The starting design was an antibody Fv that sat on a thioredoxin domain-containing protein from Candidatus Kryptonia, with its heavy-chain CDRs gathered around the target's surface loops and CDR-L3 reaching an adjoining helix.

Target sequence: MKIQFLYFSDCPNHKKARENLLEAIEKARIKDYHIEEIEIKTEEEALKYKFPGSPTIRVNGVDVDPSYMDSGNYGMTCRIYKINGQFYGAPTVEMIKEALEDASFYEGIKEVGGCC

Starting Fv: VH: DVQLQESGPSLVKPSQTLSLTCSVTGDSISKTAWSWIRKFPGNRLEYMGYVNVLDLTGYNPSLKSRISITRDTSKNQYYLDLNSVTTEDTATYYCANYSLRYWGQGTLVTVSA VL: DIVLTQSPATLSVTPGNSVSLSCRASQSVDRYLHWYQQKSHESPRLLIKYASTLESGIPSRFRGRGRGTRFRLSINSVETEDFGMYFCQQSKTDNPTFGGGTKLEIK

Co-folded model of the target and the binder:
């Protein structure tokens, strides 16, 4: 399982997001994973990584926020998450945990021999 | 390219509120977090706090009862208010971005009767 | 709070010689330790970020090392423009703290 953790140093929330990611991995009981931490330092890097703002977490290339839609708006900015009508500066433990569990389930389906 | 400039009074009386403005040019303050730092006589630096998107803040615990950091994105400015000052609050005050890479020139504020 | 202790408080050096400045943290800050230079009547200038990464535009004679609780800033062949105050700063927590500084002065 490949996890990408993308952040921009002028946004404080990546510290909380990192804590939340590690807690979610433990709670989802994920054993085989690799975390690639990527600091976005320039607007060109934000474009290259399709970075919508800090922090961004991807599991097997998929954003942990199930409501995320890639609108092409990339930049060196602080990202806002809307969860149950409230705004957060980082994905929650439960949001990340659900994304990890979904990724684990889909990996299991592919091993059985893919349908559809 | 990002430039910060502190402004405000250089003299404040004890028990009053110290109020400073940081004017930012070359980037929008609405996208990221912004900080205040002070340097006391004797070269001691103290991080005071930050304001972030959604007006979320983080303050130095030693100041939490007295400090307020706010912003006005339409003016591209953010502000420091420090209540109930004493002579021990005499310092040079700096604004800076959150990563402390870009700093203003600093402004000396003296607290004296 | 994480206390950063810098030593020595003052370091006298003849230009052309090399120096090393120490910063110790009261608890681990991992790699989240940064070095600043401040000359008289100037704002702090970032030199080294994340213990060892040189900031853009900073001369390669500056070098940072360390992890955890012990950090050093080295200056190879000190130049006259290098005299001033040097501070370490930790960003491990949401309450960053600074060291007390080392004054680098001409011998």
């Amino acid at each position: 399982m490949k996890i990408q953790f993308l952040y921009f140093s002028d946004c404080p929330n990546h510290k909380k997001a990192r804590e939340n990611l590690l807690e979610a991995i433990e709670k989802a009981r994920i054993k085989d994973y690799h975390i690639e931490e990527i600091e976005i330092k320039t607007e060109e890097e934000a474009l290259k990584y399709k970075f919508p703002g800090s922090p961004t977490i991807r599991v097997n290339g998929v954003d942990v926020d199930p409501s995320y839609m890639d609108s092409g708006n990339y930049g060196m900015t602080c990202r806002i998450y809307k969860i149950n009508g409230q705004f957060y500066g980082a994905p929650t433990v439960e949001m990340i945990k659900e994304a990890l569990e979904d990724a684990s389930f889909y990996e299991g389906i592919k091993e059985v021999g893919g349908c559809c | 390219d990002v430039q910060l400039q502190e402004s405000g009074p250089s003299l404040v009386k004890p028990s009053q509120t110290l109020s400073l403005t940081c004017s930012v040019t070359g980037d929008s303050i609405s996208k990221t977090a912004w900080s205040w730092i002070r340097k006391f006589p004797g070269n001691r630096l103290e991080y005071m706090g930050y304001v972030n998107v959604l007006d979320l803040t983080g303050y130095n615990p030693s100041l939490k009862s007295r400090i307020s950091i706010t912003r006005d994105t339409s003016k591209n400015q953010y502000y420091l208010d420090l209540n109930s000052v004493t002579t021990e609050d005499t310092a040079t005050y700096y604004c800076a971005n959150y990563s402390l890479r870009y700093w203003g020139q600093g402004t000396l504020v003296t607290v004296s009767a | 709070d994480i206390v950063l202790t810098q030593s020595p408080a003052t370091l006298s050096v003849t230009p052309g010689n090399s120096v090393s400045l120490s910063c110790r943290a009261s608890q681990s800050v991992d790699r989240y330790l940064h070095w600043y230079q401040q000359k008289s009547h100037e704002s702090p200038r970032l030199l080294i970020k994340y213990a060892s990464t040189l900031e853009s535009g900073i001369p390669s004679r500056f070098r940072g090392r360390g992890r955890g609780t012990r950090f050093r800033l080295s200056i190879n062949s000190v130049e006259t423009e290098d005299f001033g105050m040097y501070f370490c700063q930790q960003s491990k927590t949401d309450n960053p703290t600074f060291g007390g500084g080392t004054k680098l002065e001409i011998k």

Every gain, loss or lack of effect described here is a computational estimate, as is every structure; none was measured. Numbering is sequential along each chain; H: and L: mark the binder's heavy and light chains, and unprefixed residues are the target's.

At the centre, Asp10 was hydrogen-bonded by H:Ala33, H:Asn97 and H:Ser99, while Pro12 lay against H:Ala33, H:Tyr50, H:Asn52 and H:Tyr98. On one flank, CDR-H2 covered hydrophobic Cys78, Ile80 and Phe87. On the other, Lys15 met the CDR-L3 backbone and formed a salt bridge with L:Asp94.

The first mutant combined L:Tyr50Lys and L:Lys92Asp. The tyrosine had only grazed Tyr7, Ser9 and Glu39, and the lysine had grazed Lys15. Computed binding was essentially unchanged, so the start remained the working design. L:Lys50 gained a hydrogen bond to Tyr7 and a salt bridge with Glu39, while H:Asn52 left Pro12. The new polar contacts may only have repaid the cost of shedding water.

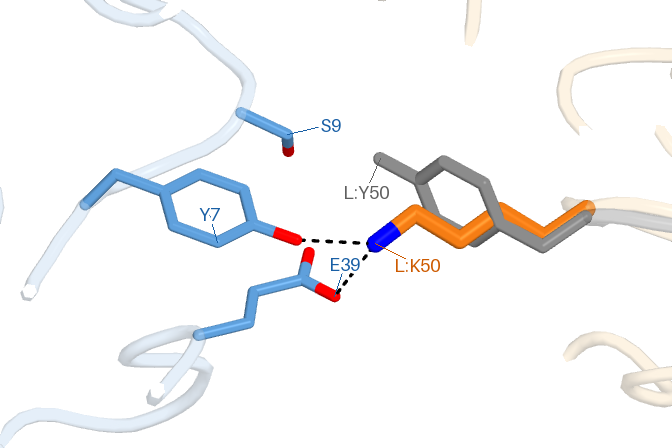
L:Tyr50Lys near Tyr7, Ser9 and Glu39, with the old side chain gray, the new one orange and target residues blue. In every panel, a dashed line is a polar contact in that particular model; the description keeps to bonds found in a majority of the models.

H:Ala33Tyr and H:Ser99Asn altered residues that both bonded to Asp10, the alanine also touching Pro12 and the serine Ser9. Predicted affinity was far lower, and the pair was dropped. No reliable binding mode emerged, perhaps because larger side chains crowded Asp10.

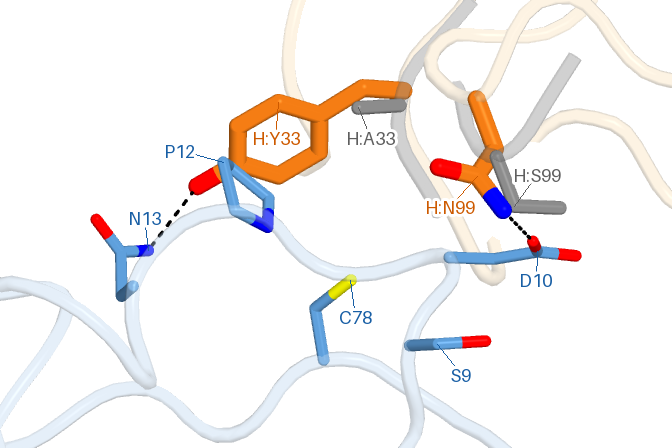
H:Ala33Tyr and H:Ser99Asn with Ser9, Asp10, Pro12, Asn13 and Cys78.

H:Ala33Tyr was next paired with L:Ser91Gly, at a serine whose backbone bonded to Lys15. This mutant was predicted to bind more weakly and was set aside. The glycine kept that bond. H:Tyr33 reached Pro12, Asn13 and Cys78 but lost the backbone bond to Asp10, and CDR-H2 lost packing on Pro12 and Phe87. New outlying contacts with Glu43, Lys15 and Arg18 apparently could not make up for a disturbed centre.

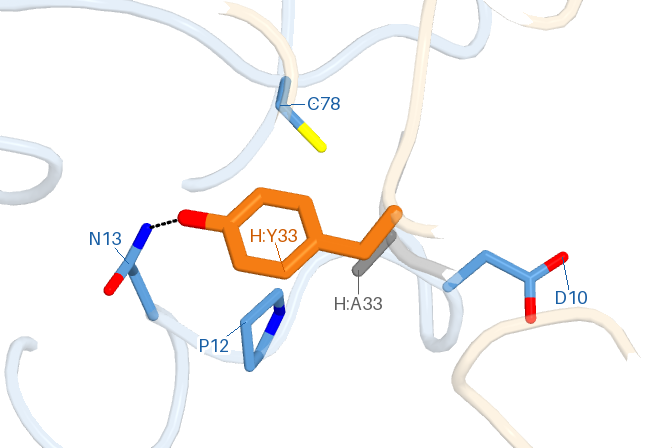
H:Ala33Tyr with Asp10, Pro12, Asn13 and Cys78.

H:Val53Ile, H:Asn97Leu and L:Tyr50Phe replaced a valine lying on Cys78 and Ile80, an asparagine bonded to Asp10, and the peripheral tyrosine. Computed binding went down sharply, leaving no trustworthy complex. Leucine's side chain cannot hydrogen-bond to a carboxylate, which makes it a plausible cause, though it was not tested alone.

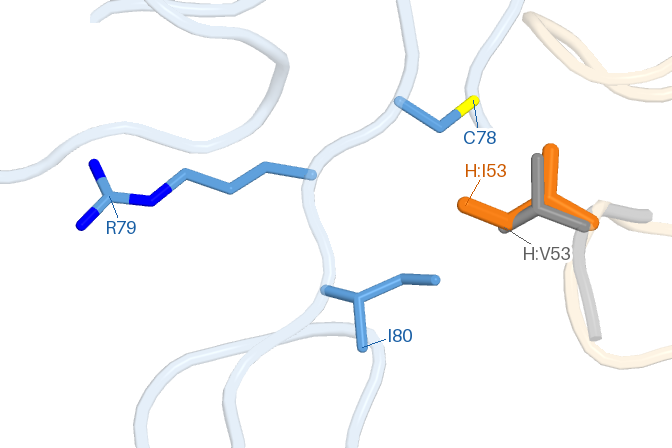
H:Val53Ile beside Cys78, Arg79 and Ile80.

H:Lys31Gln came with H:Leu54Val. The lysine had rested on Thr77 and made backbone bonds to Thr77 and Cys78; the leucine had covered Ile80 and Phe87. The mutant was far inferior by the score and could not be placed with confidence. Valine may have been too short for the hydrophobic patch.

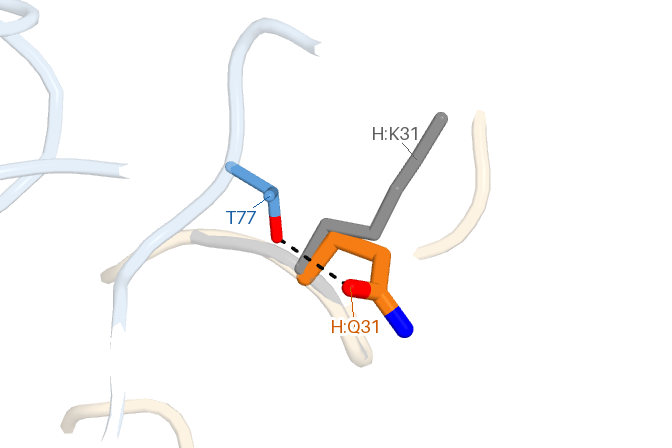
H:Lys31Gln beside Thr77.

H:Lys31Arg revisited that lysine on Thr77, alongside L:Asp30Val at a position without lasting target contact. Predicted affinity hardly moved, and neither was kept. Arginine preserved the lysine's contacts and added a salt bridge to Glu43, possibly too exposed to contribute much.

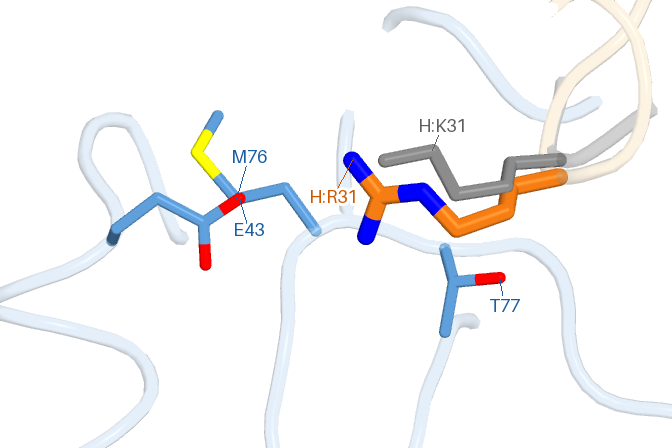
H:Lys31Arg with Glu43, Met76 and Thr77.

In CDR-H3, H:Tyr98Arg and H:Ser99Thr replaced a tyrosine that spanned Asp10, Cys11 and Pro12 and bonded to Lys15, and the serine holding Asp10. They were predicted to impair binding severely. With no dependable structure, one can only suspect lost ring packing, repulsion from Lys15 or crowding by threonine's methyl group.

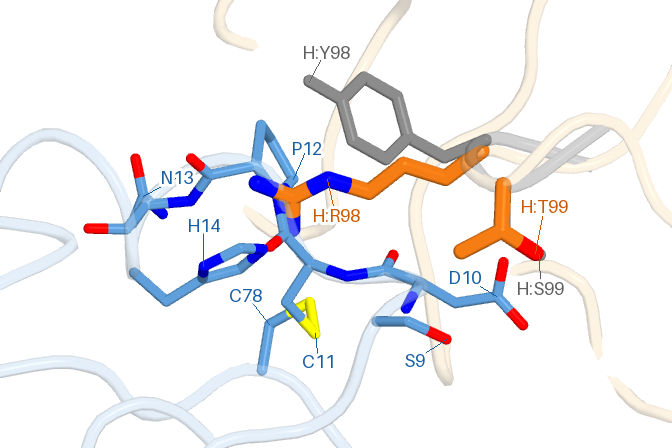
H:Tyr98Arg and H:Ser99Thr laid onto the earlier design's pose, near Ser9, Asp10, Cys11 and Pro12.

H:Leu54Ile and L:Ser91Tyr changed both flanks, where the leucine met Ile80 and Phe87 and the serine's backbone met Lys15. The mutant was predicted to bind far more weakly, and its placement was uncertain. Isoleucine's branching or tyrosine's hydroxyl may have fitted poorly, but the two could not be separated.

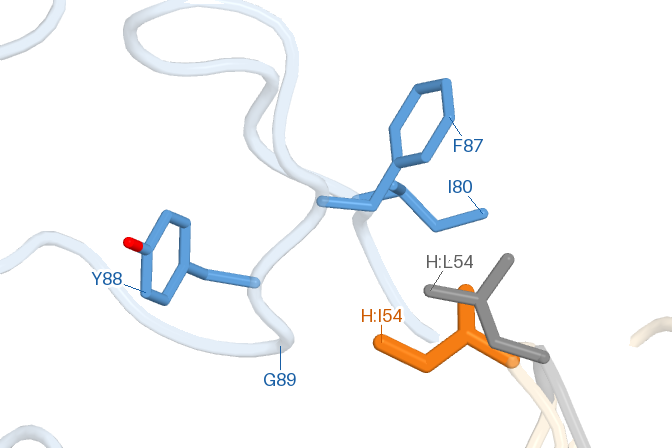
H:Leu54Ile with Ile80, Phe87, Tyr88 and Gly89.

H:Tyr98Glu and L:Tyr32Gln removed the ring lying across Asp10 to Pro12 and another that skimmed Arg18. Computed binding fell steeply, with no credible complex, so the start was still the working design. Glutamate would probably both forfeit packing and repel Asp10.

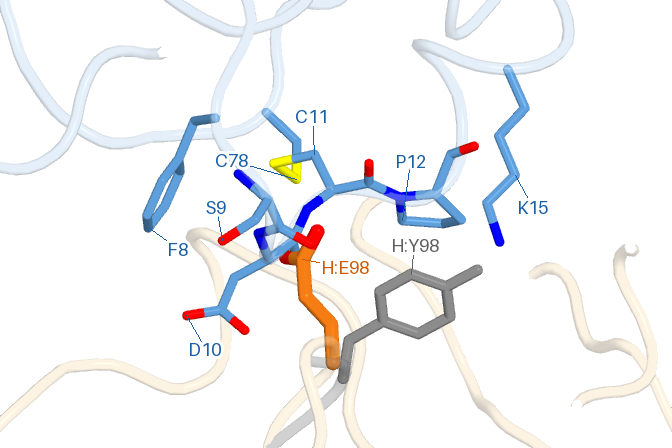
H:Tyr98Glu laid onto the earlier design's pose, near Asp10, Cys11, Pro12 and Lys15.

H:Thr32Ile and H:Tyr50Phe changed a threonine nestled against Phe8, Asp10 and Cys78 and a tyrosine on Pro12. The pair was predicted to improve binding and gave the new working design. Both residues kept their partners, though H:Asn52 eased off Pro12. Each replacement removed a hydroxyl, which plausibly suited these largely nonpolar contacts.

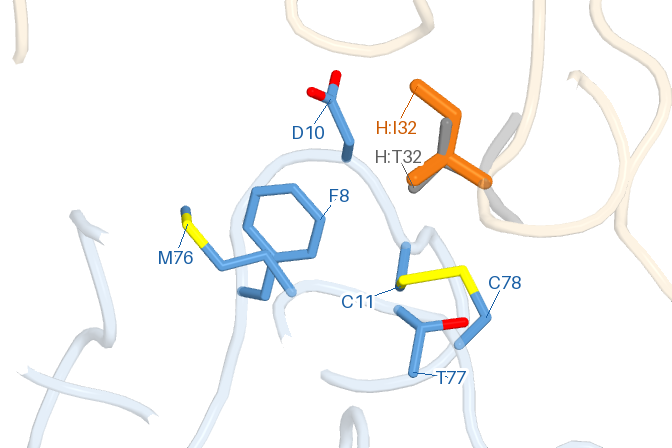
H:Thr32Ile among Phe8, Asp10, Met76 and Cys78.

On that background came H:Asn52Thr, H:Leu54Arg and H:Tyr98Thr. The asparagine now brushed Pro12 and Asn13, the leucine covered Ile80, Phe87 and Tyr88, and the tyrosine still spanned Asp10 to Pro12. Predicted affinity was lower, and the set was discarded. Arginine lost Tyr88, which H:Leu56 picked up, and H:Thr98 lost Cys11. Elsewhere, L:Tyr32 bonded to Glu37 and L:Asp94 approached the like-charged Glu19. Thinner packing and repulsion may both have mattered.

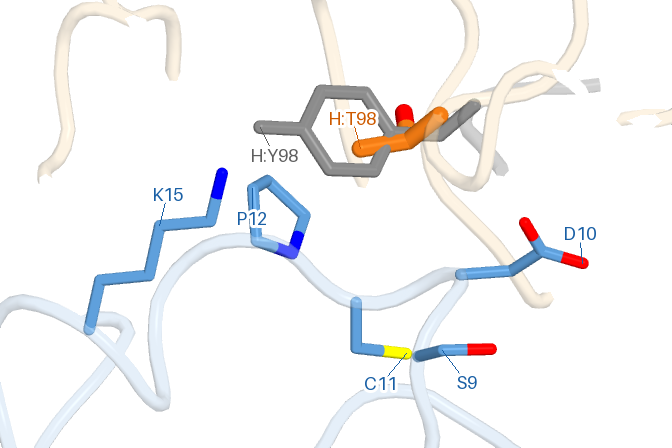
H:Tyr98Thr with Asp10, Cys11, Pro12 and Lys15.

H:Phe50Tyr restored the hydroxyl on the ring against Pro12, together with L:Thr93Gly, where the backbone bonded to Lys15, and L:Pro96Thr, which had no stable partner. Computed binding stayed about level, and the working design stood. The Pro12 contact survived, as did the Lys15 bond, which evidently did not need threonine's side chain. H:Ile32 slipped off Cys78, and L:Asp94 again neared Glu19.

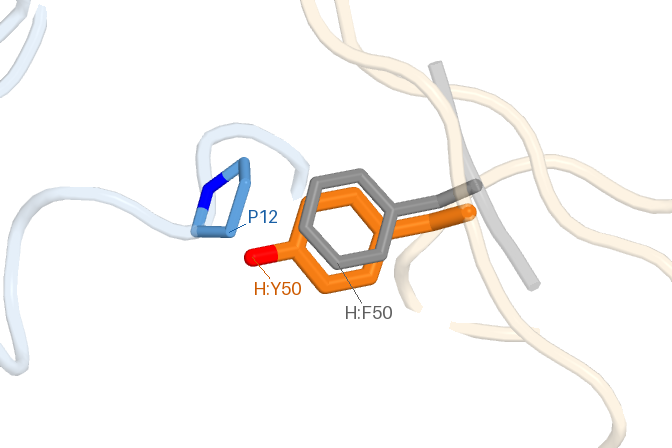
H:Phe50Tyr beside Pro12.

H:Ala33Val and L:Tyr50Lys replaced the alanine at Asp10 and Pro12 and a tyrosine that now leaned on Glu39. The result was much inferior by the score and had no well-defined pose. Since L:Lys50 had been tolerated earlier, added bulk at H:33 was the likelier cause.

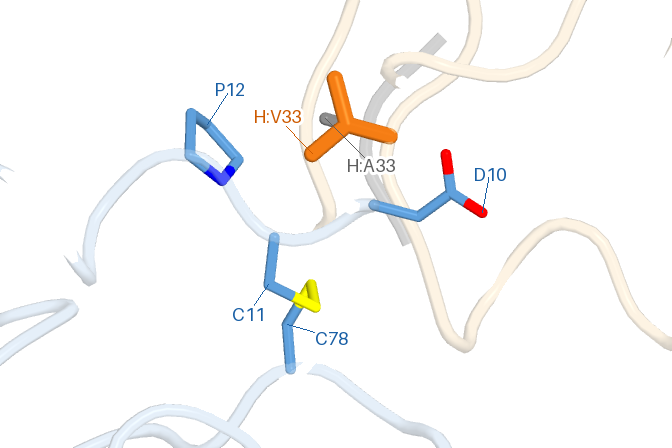
H:Ala33Val with Asp10, Cys11, Pro12 and Cys78.

H:Phe50Val and H:Ser99His exchanged the ring on Pro12 and the serine at Ser9 and Asp10. Predicted affinity was drastically lower, and no contacts could be assigned reliably. Every mutant replacing H:Ser99 had fared similarly, suggesting a need for a small hydrogen-bonding residue, although each carried another change.

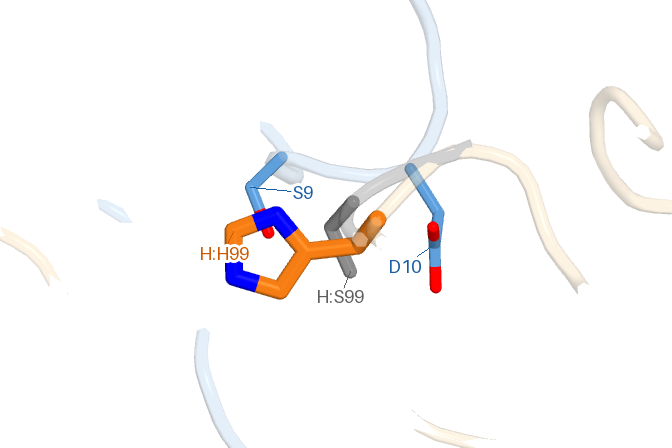
H:Ser99His beside Ser9 and Asp10.

H:Ile32Thr and H:Phe50Tyr reverted the residues lying on Phe8, Asp10, Cys78 and Pro12, while H:Asn52Asp changed the asparagine skirting Pro12 and Asn13. The mutant was comparable by the score and was not adopted. Its contacts were unchanged. Because the reversions alone would have restored the lower-ranked start, aspartate appeared to compensate.

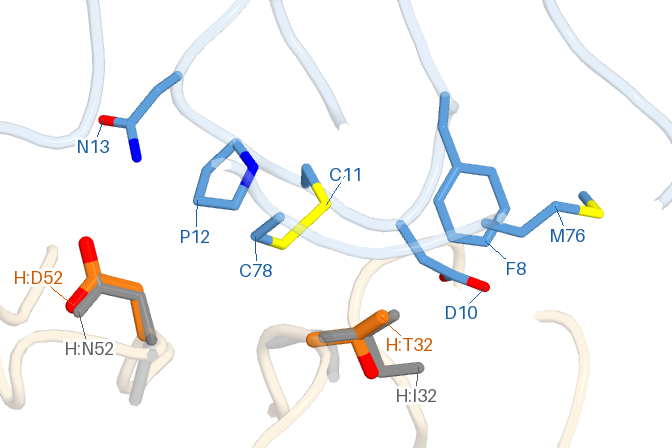
H:Ile32Thr and H:Asn52Asp with Phe8, Asp10, Pro12, Asn13 and Cys78.

H:Ile32Asn and H:Asn97Lys replaced the isoleucine against Phe8, Asp10 and Cys78 and the asparagine bonded to Asp10. They were predicted to impair binding greatly, and no convincing arrangement was found. Despite its complementary charge, lysine may have been too long, while asparagine at H:32 offered less nonpolar surface.

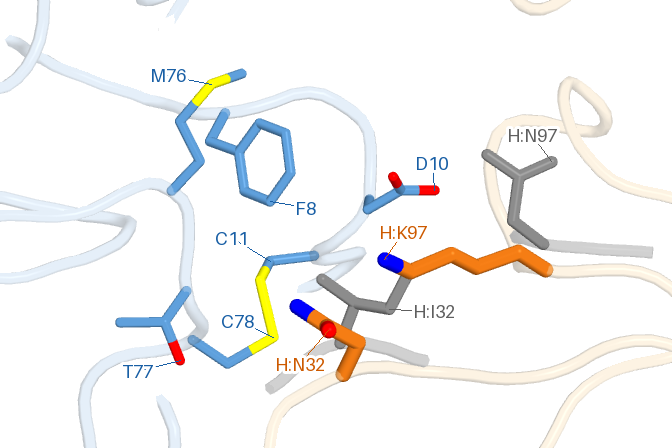
H:Ile32Asn and H:Asn97Lys with Phe8, Asp10, Cys11 and Cys78.

H:Gly58Asp, L:Ser91Phe and L:Pro96Thr followed. Of the old residues, only the serine had consistently touched the target, through its backbone bond to Lys15. Computed binding went up, and all three entered the working design. Phenylalanine kept that bond and nothing new appeared, so the contacts did not explain the gain. Bulk at L:91 was evidently acceptable in this setting.

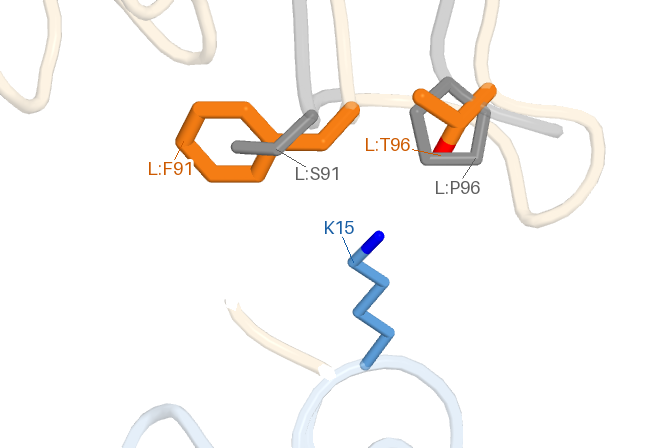
L:Ser91Phe and L:Pro96Thr with Lys15.

H:Asn52Asp, at the fringe of Pro12 and Asn13, was then combined with L:Tyr32Ser, whose tyrosine by now had no persistent contact. This mutant was predicted to bind more tightly, and both replacements were kept. Neither changed its contacts, leaving the reason unclear. The result agreed with the earlier hint in favor of H:Asp52, without excluding a contribution from serine.

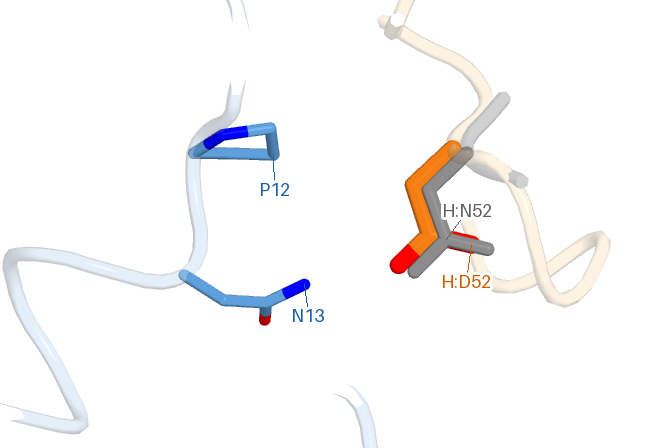
H:Asn52Asp beside Pro12 and Asn13.

That mutant was the best overall: VH: DVQLQESGPSLVKPSQTLSLTCSVTGDSISKIAWSWIRKFPGNRLEYMGFVDVLDLTDYNPSLKSRISITRDTSKNQYYLDLNSVTTEDTATYYCANYSLRYWGQGTLVTVSA VL: DIVLTQSPATLSVTPGNSVSLSCRASQSVDRSLHWYQQKSHESPRLLIKYASTLESGIPSRFRGRGRGTRFRLSINSVETEDFGMYFCQQFKTDNTTFGGGTKLEIK

It carried H:Thr32Ile, H:Tyr50Phe, H:Asn52Asp, H:Gly58Asp, L:Tyr32Ser, L:Ser91Phe and L:Pro96Thr. It was far superior to the start by the score, and its interface was modelled with confidence.

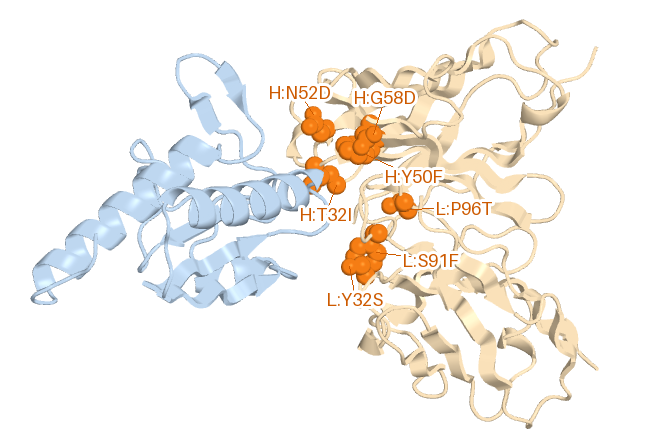
The final complex, with the target pale blue, the binder pale orange and side chains that differ from the start as orange spheres.

For this target, the predictions favored a close-fitting polar pocket for Asp10, built from the backbone of a small H:Ala33 together with H:Asn97 and H:Ser99. Around it they favored nonpolar packing: rings at H:50 and H:98 on Pro12, isoleucine at H:32 on Phe8, and H:Val53 and H:Leu54 across Cys78, Ile80, Phe87 and Tyr88. Backbone bonds tied H:31 to Thr77 and Cys78, and L:91 and L:93 to Lys15, allowing some side-chain variety. Aspartate at H:52 seemed helpful, whereas added salt bridges to Glu39 or Glu43 brought no evident benefit. With the caveat that replacements were always tested in groups, the predictions argued against enlarging H:33 or H:99, replacing H:Asn97, removing the ring at H:98, or reshaping H:Leu54.